The target is a bacterial archease domain-containing protein: MTHDTYKYRFDESVPAQELEDTFMLAMLAVESLHGRSRVRMESRFNLDKARRTCVIDASTDVGSDLARIFTGFATKEYGERSVLIERSQPSGCACASKHRVAPAAEAGVAV

The starting nanobody, numbered sequentially along its chain, is: QVQLVESGGGLVQAGGSLRLSCAASRRDDSINAMAWFRQAPGKEREFVAKIYLRYNLTTYGDSVKGRFTISRDNAEYLVYLQMDSLKPEDTAVYYCAASFSYLGIYRPEEYQYWGQGTQVTVSS

Modelled complex:
Amino acid sequence: MTHDTYKYRFDESVPAQELEDTFMLAMLAVESLHGRSRVRMESRFNLDKARRTCVIDASTDVGSDLARIFTGFATKEYGERSVLIERSQPSGCACASKHRVAPAAEAGVAV
Amino acid sequence: QVQLVESGGGLVQAGGSLRLSCAASRRDDSINAMAWFRQAPGKEREFVAKIYLRYNLTTYGDSVKGRFTISRDNAEYLVYLQMDSLKPEDTAVYYCAASFSYLGIYRPEEYQYWGQGTQVTVSS
């Protein structure tokens, strides 16, 4: 089985409290789509507010929606220049993306 | 309605450790977060730590970061506060609290359920 992940690096200007709130708002949205139980069972992520990094496992519908919603919220709230995003997709099952969603993301801690 | 009961408080020397527990009387799926607050004599309640229950996402107050760890046990409906490297300024009544809110839950008014508190005293 291959991994589909989103990795985020936020600029130091993004307050840690706002980052937490943005992530939890995305989580609430995903819970509204899939239900609390499914999101609890299927969501896999690591949010490191001190390092301003986030990693989301997008291998499930829940994880994919969480990553897409969080990406949209974060880029709109902080601007595309304040966040670096890297998506890793399996090349055998889907096109591996060499093209980064701007801004670029660093390798992060996996969940 | 949910009742919260704290335990594990006591007297300890500076540099020592204590582990507080908070037991909920029943599960309430509307609760999104549980937290620890503390209140020293003559001071207002201070945020110590919180955990979003479904996701184990934790946040710590600056004065305890790196020394305290909040965690939970799903099977027991328990939340813990592991307190290491204790200092005399950690002396306070520690309160467990629970909130329905998702966002910005750092202030006591954002919490709907409260325990009675457990005393922690750190001697120099």

Every gain or loss in binding below, like every structure, is a computational prediction and has not been measured.

The first variant combines p.Tyr55Ile, p.Leu103Arg and p.Gly104Arg, and is predicted to bind far worse than the start, which remains the incumbent. The binder's Tyr55, in CDR2, lies against target Met24, Met27, Val39 and Phe45 and hydrogen-bonds to Glu31. Isoleucine has neither its reach nor its hydroxyl, while the CDR3 arginines may crowd target Asp21. The variant cannot be placed reliably on the target, so both explanations are inferences.

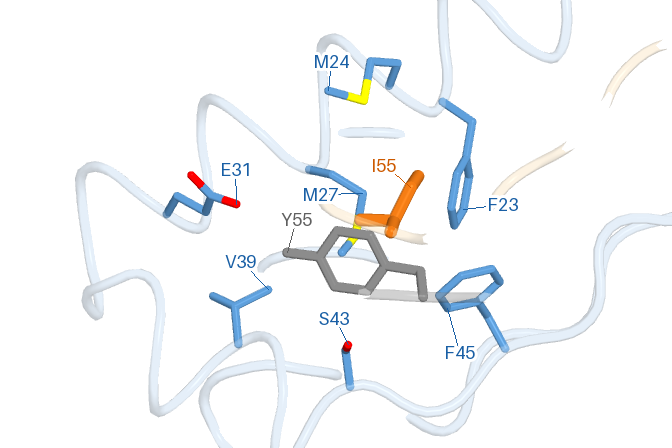
The p.Tyr55Ile site near target Met24, Met27, Glu31 and Phe45, with the old side chain gray, the new one orange and target residues blue. Dashes in these pictures mark polar contacts in a single prediction; the text goes by what most predictions agree on, which may be fewer bonds.

With p.Tyr52Thr and p.Leu57Gly, the modelled interface deteriorates sharply. In the incumbent's CDR2, Tyr52 rests on target Met24 and Leu57 on target Leu47. No dependable binding geometry emerges after the changes, probably because they strip away nonpolar surface that covers these residues.

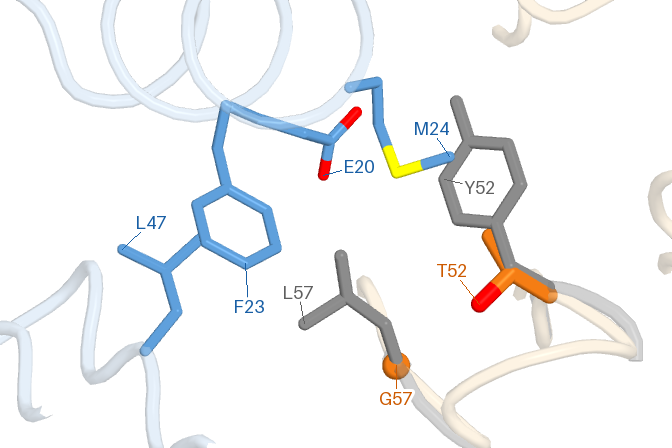
Changes p.Tyr52Thr and p.Leu57Gly, overlaid on the earlier pose, beside target Glu20, Phe23, Met24 and Leu47.

Pairing p.Tyr55Met with p.Thr59Gln gives much lower predicted affinity. Methionine is hydrophobic but cannot replace the tyrosine's hydrogen bond to target Glu31, and glutamine may be too long to reproduce the threonine's bonds to target Glu20 and Lys49. Where the new side chains would sit is uncertain.

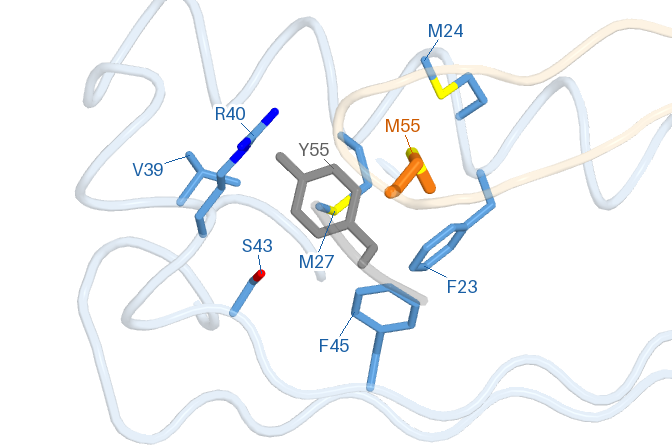
The p.Tyr55Met site among target Met24, Met27, Val39 and Phe45.

A variant carrying p.Tyr52Glu and p.Tyr55His is expected to be a far weaker binder. Both original tyrosines cover target Met24, and their replacements are smaller and more polar. The glutamate might also be repelled by target Glu20, though there is no trustworthy complex in which to check this.

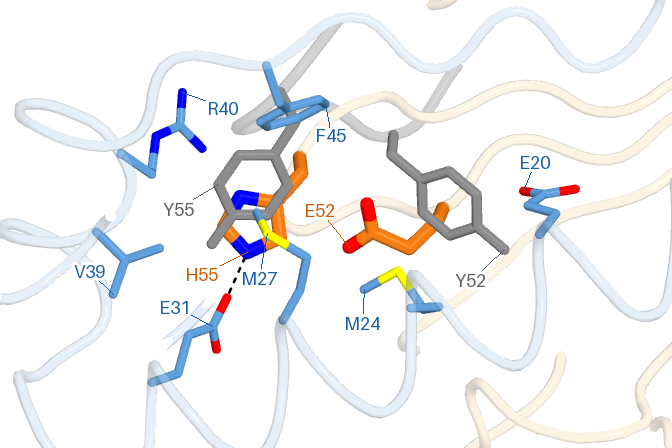
Changes p.Tyr55His and p.Tyr52Glu with target Glu20, Met24, Met27 and Glu31.

After p.Asn32Tyr alone, the modelled interaction gets much weaker. This CDR1 asparagine only grazes target Arg36, so lost contacts do not explain why the binder no longer docks convincingly. The ring may simply be too bulky here.

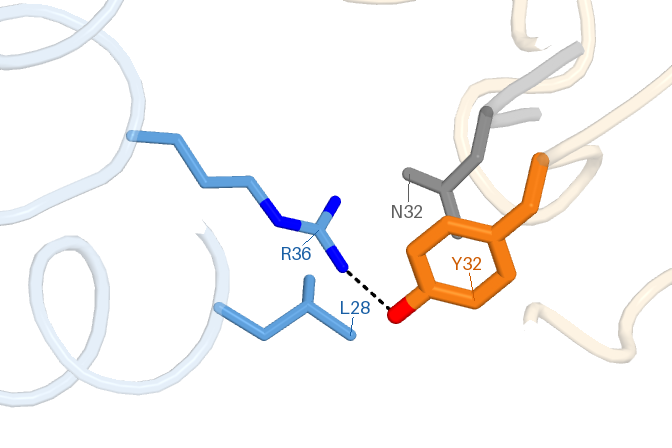
The p.Asn32Tyr site near target Leu28 and Arg36.

Next come p.Leu53Ile in CDR2 and p.Glu109Gly in CDR3, and the modelled interface improves. Neither position makes a consistent contact with the target before or after, so the contacts offer no explanation, although an effect on loop shape is possible. Both changes are carried forward in the new incumbent.

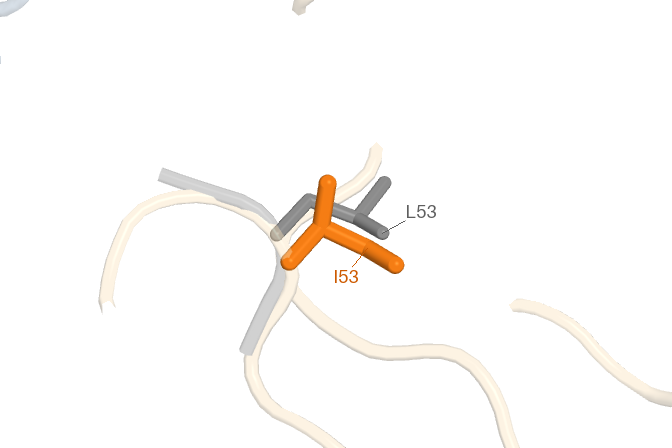
The p.Leu53Ile site, with no target residue near enough to draw.

On that background, p.Leu103Glu is predicted to bind far worse. The CDR3 leucine sits against target Asp21, Met24 and Leu25, whereas the glutamate variant has no well-defined placement. Trading nonpolar contact for a negative charge beside target Asp21 is a plausible cost, at least with the loops as they stand in this incumbent.

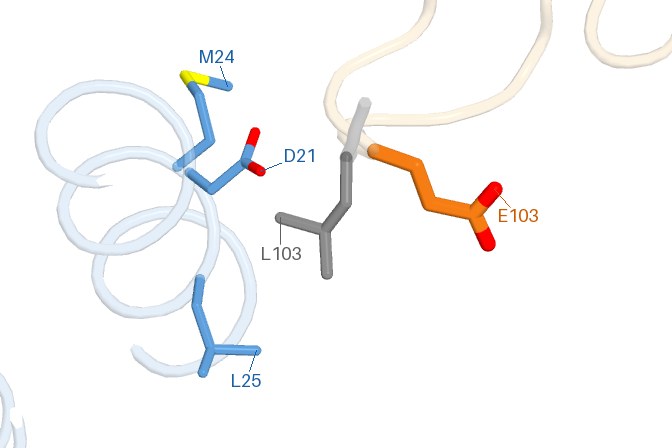
Change p.Leu103Glu, superimposed on the earlier pose, next to target Asp21, Met24 and Leu25.

Together, p.Asp29Trp, p.Tyr52Lys and p.Leu57Tyr leave predicted affinity much lower. The incumbent's Asp29 makes a backbone hydrogen bond to target Arg36, its Tyr52 lies on target Glu20 and Met24, and its Leu57 meets target Met24 and Leu47. Lysine could pair with that glutamate but lacks a ring's flat face, and the other replacements add bulk. Without a reliable complex, the damage cannot be traced further.

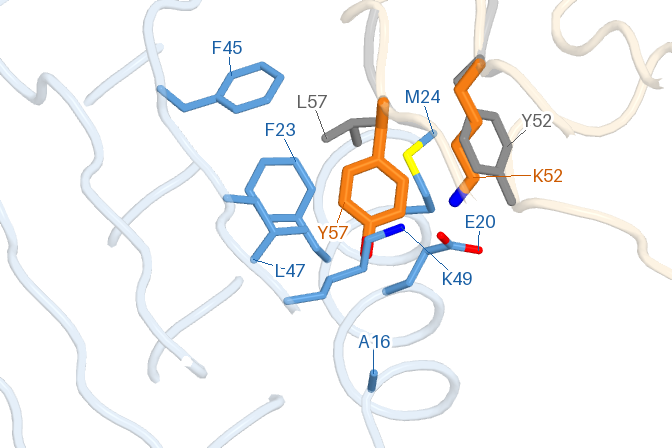
Changes p.Leu57Tyr and p.Tyr52Lys, laid onto the earlier pose, with target Glu20, Met24, Phe45 and Leu47.

With the single CDR2 change p.Arg54Tyr, the modelled interaction gets stronger. The arginine forms a salt bridge with target Glu31, but it also presses against target Arg36 and Arg40, with its positive charge close to that of Arg36. Tyrosine keeps the contact with Arg40, which also gains a backbone hydrogen bond from binder Asp29 and a contact with binder Tyr55. Relief from repulsion and a closer fit seem to outweigh the lost salt bridge, and this variant becomes the incumbent.

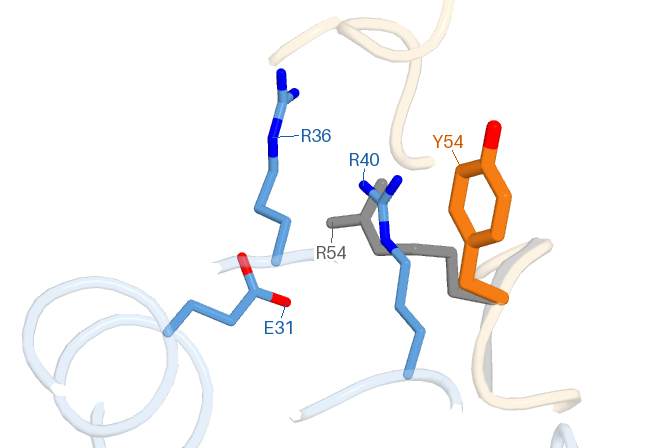
The p.Arg54Tyr site with target Glu31, Arg36 and Arg40.

Introducing p.Lys50His, p.Asn56His and p.Gly104His leaves predicted affinity about the same. Binder position 50 trades its salt bridge with target Glu20 for a hydrogen bond, position 104 keeps its backbone bond to target Asp21, and position 56 still has no lasting contact. Hydrogen bonds from binder Asp29 to target Arg36 and from binder Tyr106 to target Glu20 disappear, apparently at little net cost. The incumbent stays.

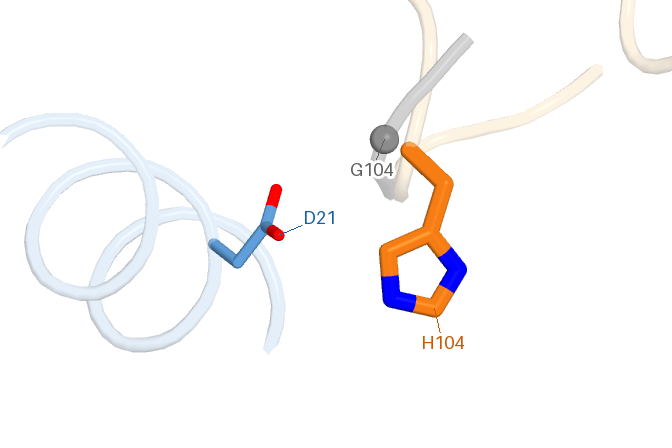
The p.Gly104His site beside target Asp21.

The combination of p.Tyr52Phe, p.Tyr54Arg and p.Tyr102Pro is expected to be a much weaker binder. The incumbent's Tyr102, in CDR3, lies along a target helix at Met24, Leu28 and Glu31 and hydrogen-bonds to that glutamate. Proline removes the phenol and constrains the backbone, which may be why no clear binding mode survives. The variant also undoes the favorable change at position 54.

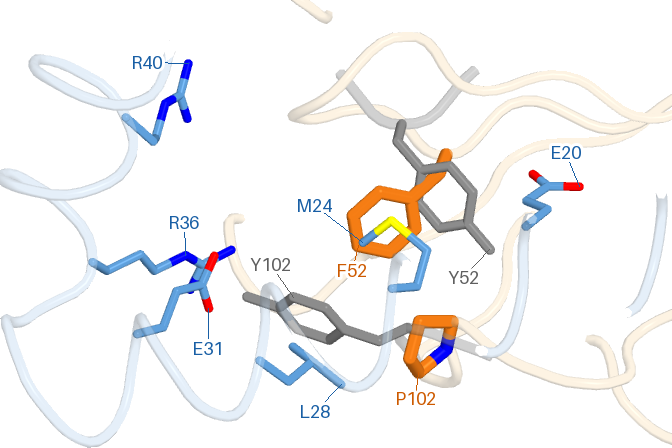
Changes p.Tyr102Pro and p.Tyr52Phe near target Glu20, Met24, Leu28 and Glu31.

When p.Ser30Gly accompanies p.Tyr54Arg and p.Tyr102Pro, the modelled interface deteriorates severely. Binder Ser30 only brushes target Arg36, and earlier designs dock with Arg54, whereas this one finds no settled position. That makes the proline the likeliest cause, though it is not tested alone.

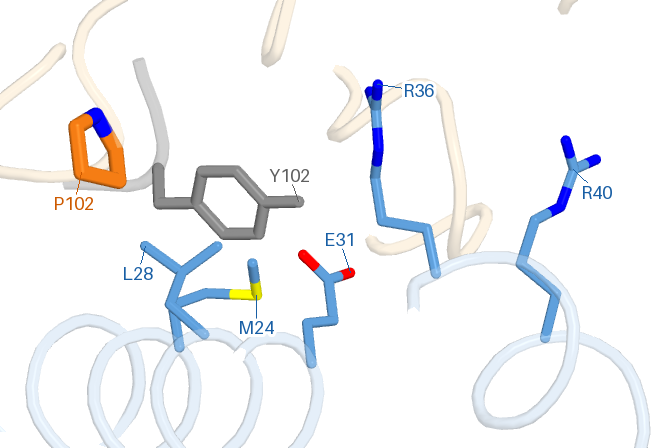
The p.Tyr102Pro site with target Met24, Leu28, Glu31 and Arg36.

For p.Tyr54His with p.Tyr55Phe, predicted affinity is lower. The histidine still meets target Arg40, and the phenylalanine keeps target Met24, Met27, Val39 and Phe45 but loses the Glu31 hydrogen bond and the Arg40 contact. Binder Tyr102 also stops packing against Glu31. This suggests that the ring at position 55 preserves docking while its hydroxyl adds something further, although the histidine may share the blame.

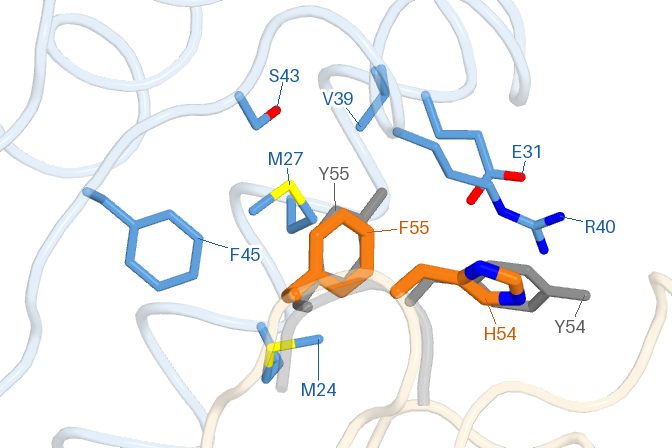
Changes p.Tyr55Phe and p.Tyr54His among target Met24, Met27, Glu31, Arg40 and Phe45.

With p.Thr59Tyr and p.Tyr102Asp, the nanobody is predicted to bind far worse. A bulky ring replaces the small threonine that bonds to target Glu20 and Lys49, and a short acid replaces the tyrosine covering target Met24 and Leu28. Repulsion between that aspartate and target Glu31 is plausible, but the new arrangement is too uncertain to show it.

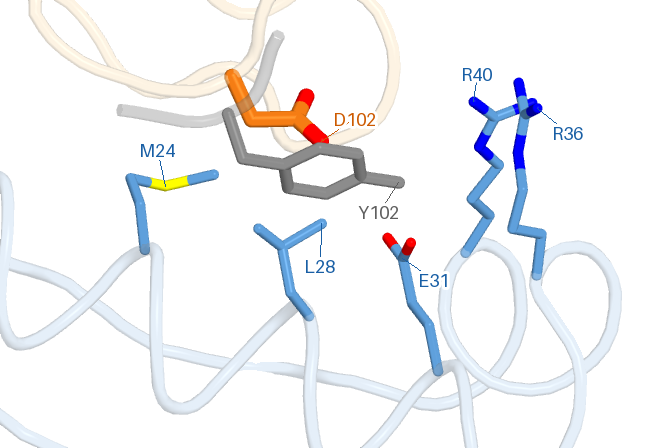
The p.Tyr102Asp site near target Met24, Leu28 and Glu31.

Under p.Tyr52Phe, p.Asn56Asp and p.Leu57Phe, the modelled interaction gets weaker. Binder Phe52 retains the contacts with target Glu20 and Met24, and position 56 remains unengaged. Binder Phe57 keeps target Leu47 but gives up Met24 for Glu20 and Lys49. Charged neighbors may suit a nonpolar ring poorly, though the lost hydroxyl or added charge could matter too.

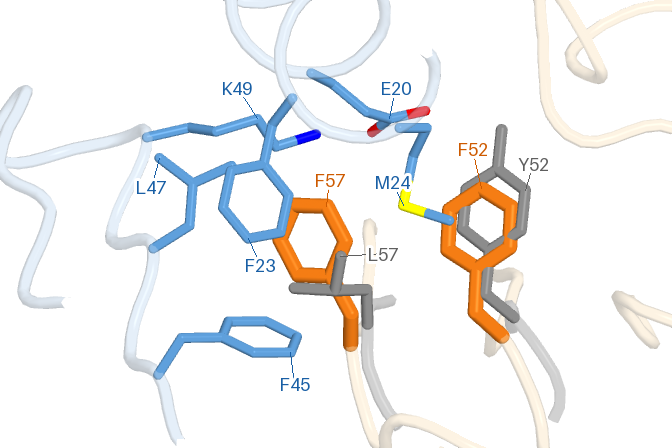
Changes p.Leu57Phe and p.Tyr52Phe with target Glu20, Met24, Leu47 and Lys49.

A variant with p.Asn56Gly, p.Leu103Glu and p.Glu110Thr is expected to be a stronger binder, and it becomes the incumbent. The contacts explain this poorly. Binder Glu103 still touches target Asp21 and Leu25, but loses Met24 and puts its charge near Asp21. Hydrogen bonds from binder Gly104 to target Asp21 and binder Tyr106 to target Glu20 vanish, binder Lys50 approaches the like-charged target Lys49, and binder Leu57 gains contact with target Glu20.

Since p.Leu103Glu alone is strongly unfavorable in an earlier incumbent, its effect evidently depends on context. Neither position 56 nor 110 holds a steady contact, but glycine may let CDR2 settle differently, and removing Glu110 offsets the added charge in CDR3. Binder Tyr54 is also now present.

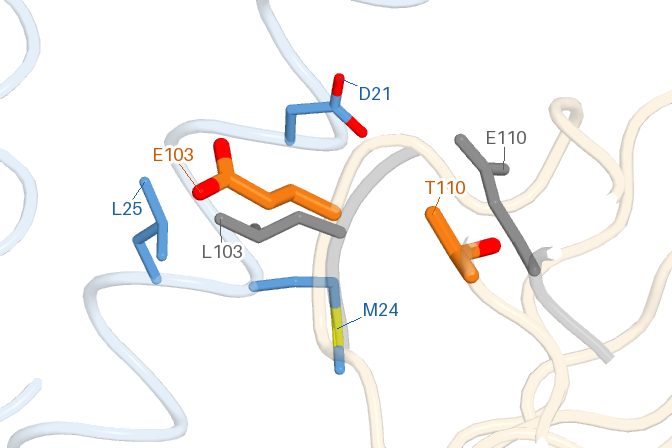
Changes p.Leu103Glu and p.Glu110Thr, shown with target Asp21, Met24 and Leu25.

Applying p.Ser30Gly by itself leaves predicted binding essentially unchanged. In this incumbent the serine hydrogen-bonds to target Arg36, while glycine makes only glancing contact. The bond therefore seems to contribute little, and the incumbent keeps its serine.

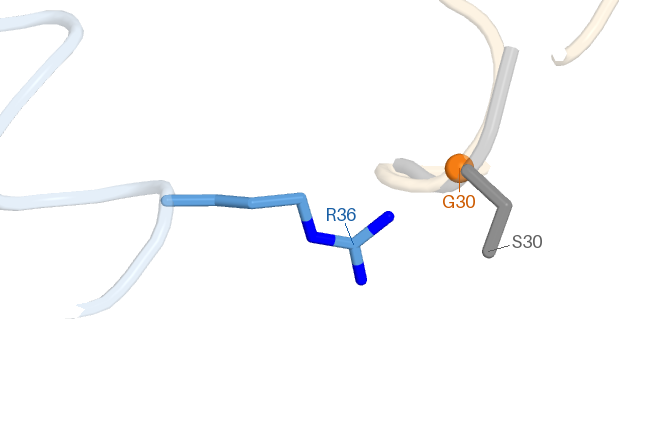
The p.Ser30Gly site next to target Arg36.

With p.Asn32Leu, the modelled interface deteriorates. The asparagine lightly touches target Met24, and leucine skims both Met24 and Leu28. Meanwhile binder Tyr102 gains target Leu25 but loses its packing and hydrogen bond with Glu31. The leucine probably displaces that tyrosine, at a cost not repaid by binder Glu103 no longer holding its charge near target Asp21.

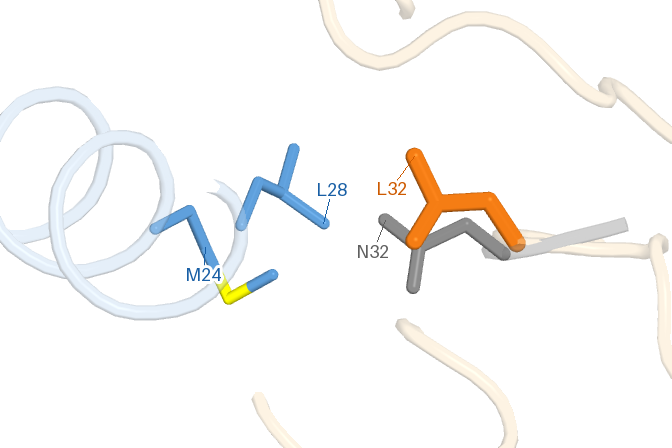
The p.Asn32Leu site beside target Met24 and Leu28.

Combining p.Leu57Ala and p.Tyr102Arg makes predicted affinity far lower. The incumbent's Leu57 contacts target Glu20, Phe23, Met24, Phe45 and Leu47, a patch alanine is too short to cover. Arginine could in principle pair with target Glu31, but probably fits Met24 and Leu28 less well than tyrosine does. No credible docking is found for the variant.

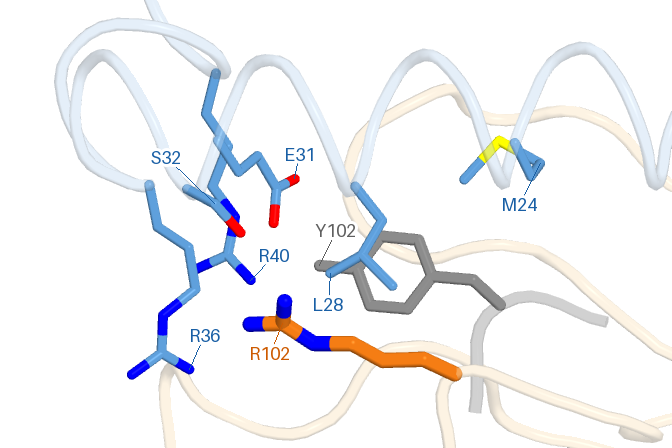
Change p.Tyr102Arg, overlaid on the earlier pose, near target Met24, Leu28, Glu31 and Arg36.

The best design overall carries p.Leu53Ile, p.Arg54Tyr, p.Asn56Gly, p.Leu103Glu, p.Glu109Gly and p.Glu110Thr. It is predicted to bind far better than the start, and its interface is modelled with confidence.

Its sequence is: QVQLVESGGGLVQAGGSLRLSCAASRRDDSINAMAWFRQAPGKEREFVAKIYIYYGLTTYGDSVKGRFTISRDNAEYLVYLQMDSLKPEDTAVYYCAASFSYEGIYRPGTYQYWGQGTQVTVSS

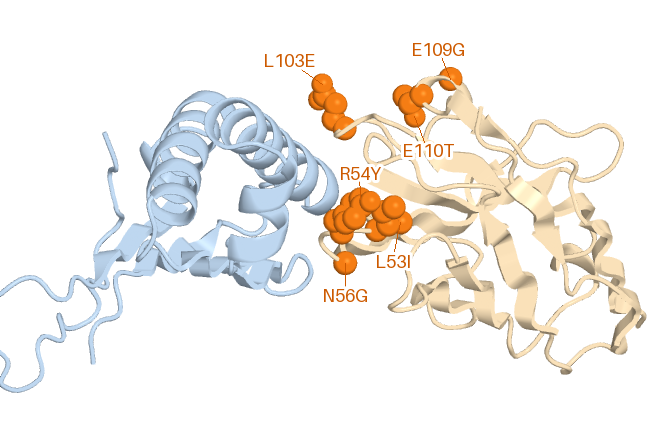
The whole final complex, with the target pale blue, the binder pale orange and side chains that differ from the start as orange spheres.

For this target, the predictions favor a binder that covers the nonpolar helical surface around Met24, Met27 and Leu28 and the neighboring strand residues Phe45 and Leu47, while offering hydroxyls to Glu31. Binder Tyr55 and Tyr102 supply both packing and hydrogen bonds, supported by an aromatic ring at 52 and leucine at 57. At binder position 54, facing the target's arginines, neutral tyrosine is preferred to arginine. Binder Lys50, Thr58 and Thr59 provide polar contacts around target Gln17, Glu20 and Lys49, and the backbone of binder Asp29 engages target Arg36 and Arg40.

The predictions argue against replacing binder Tyr55 or Tyr102, putting small or charged residues at 52, or swapping Leu57 for something tiny or aromatic, although that evidence comes from combined changes. Single changes argue against larger hydrophobic residues in place of Asn32. Position 30 tolerates glycine, and glutamate at 103 should not be assumed to transfer to other backgrounds. Loop positions without steady target contact, namely 53, 56, 109 and 110, are worth exploring, since changes there accompany predicted gains even though none can be credited individually.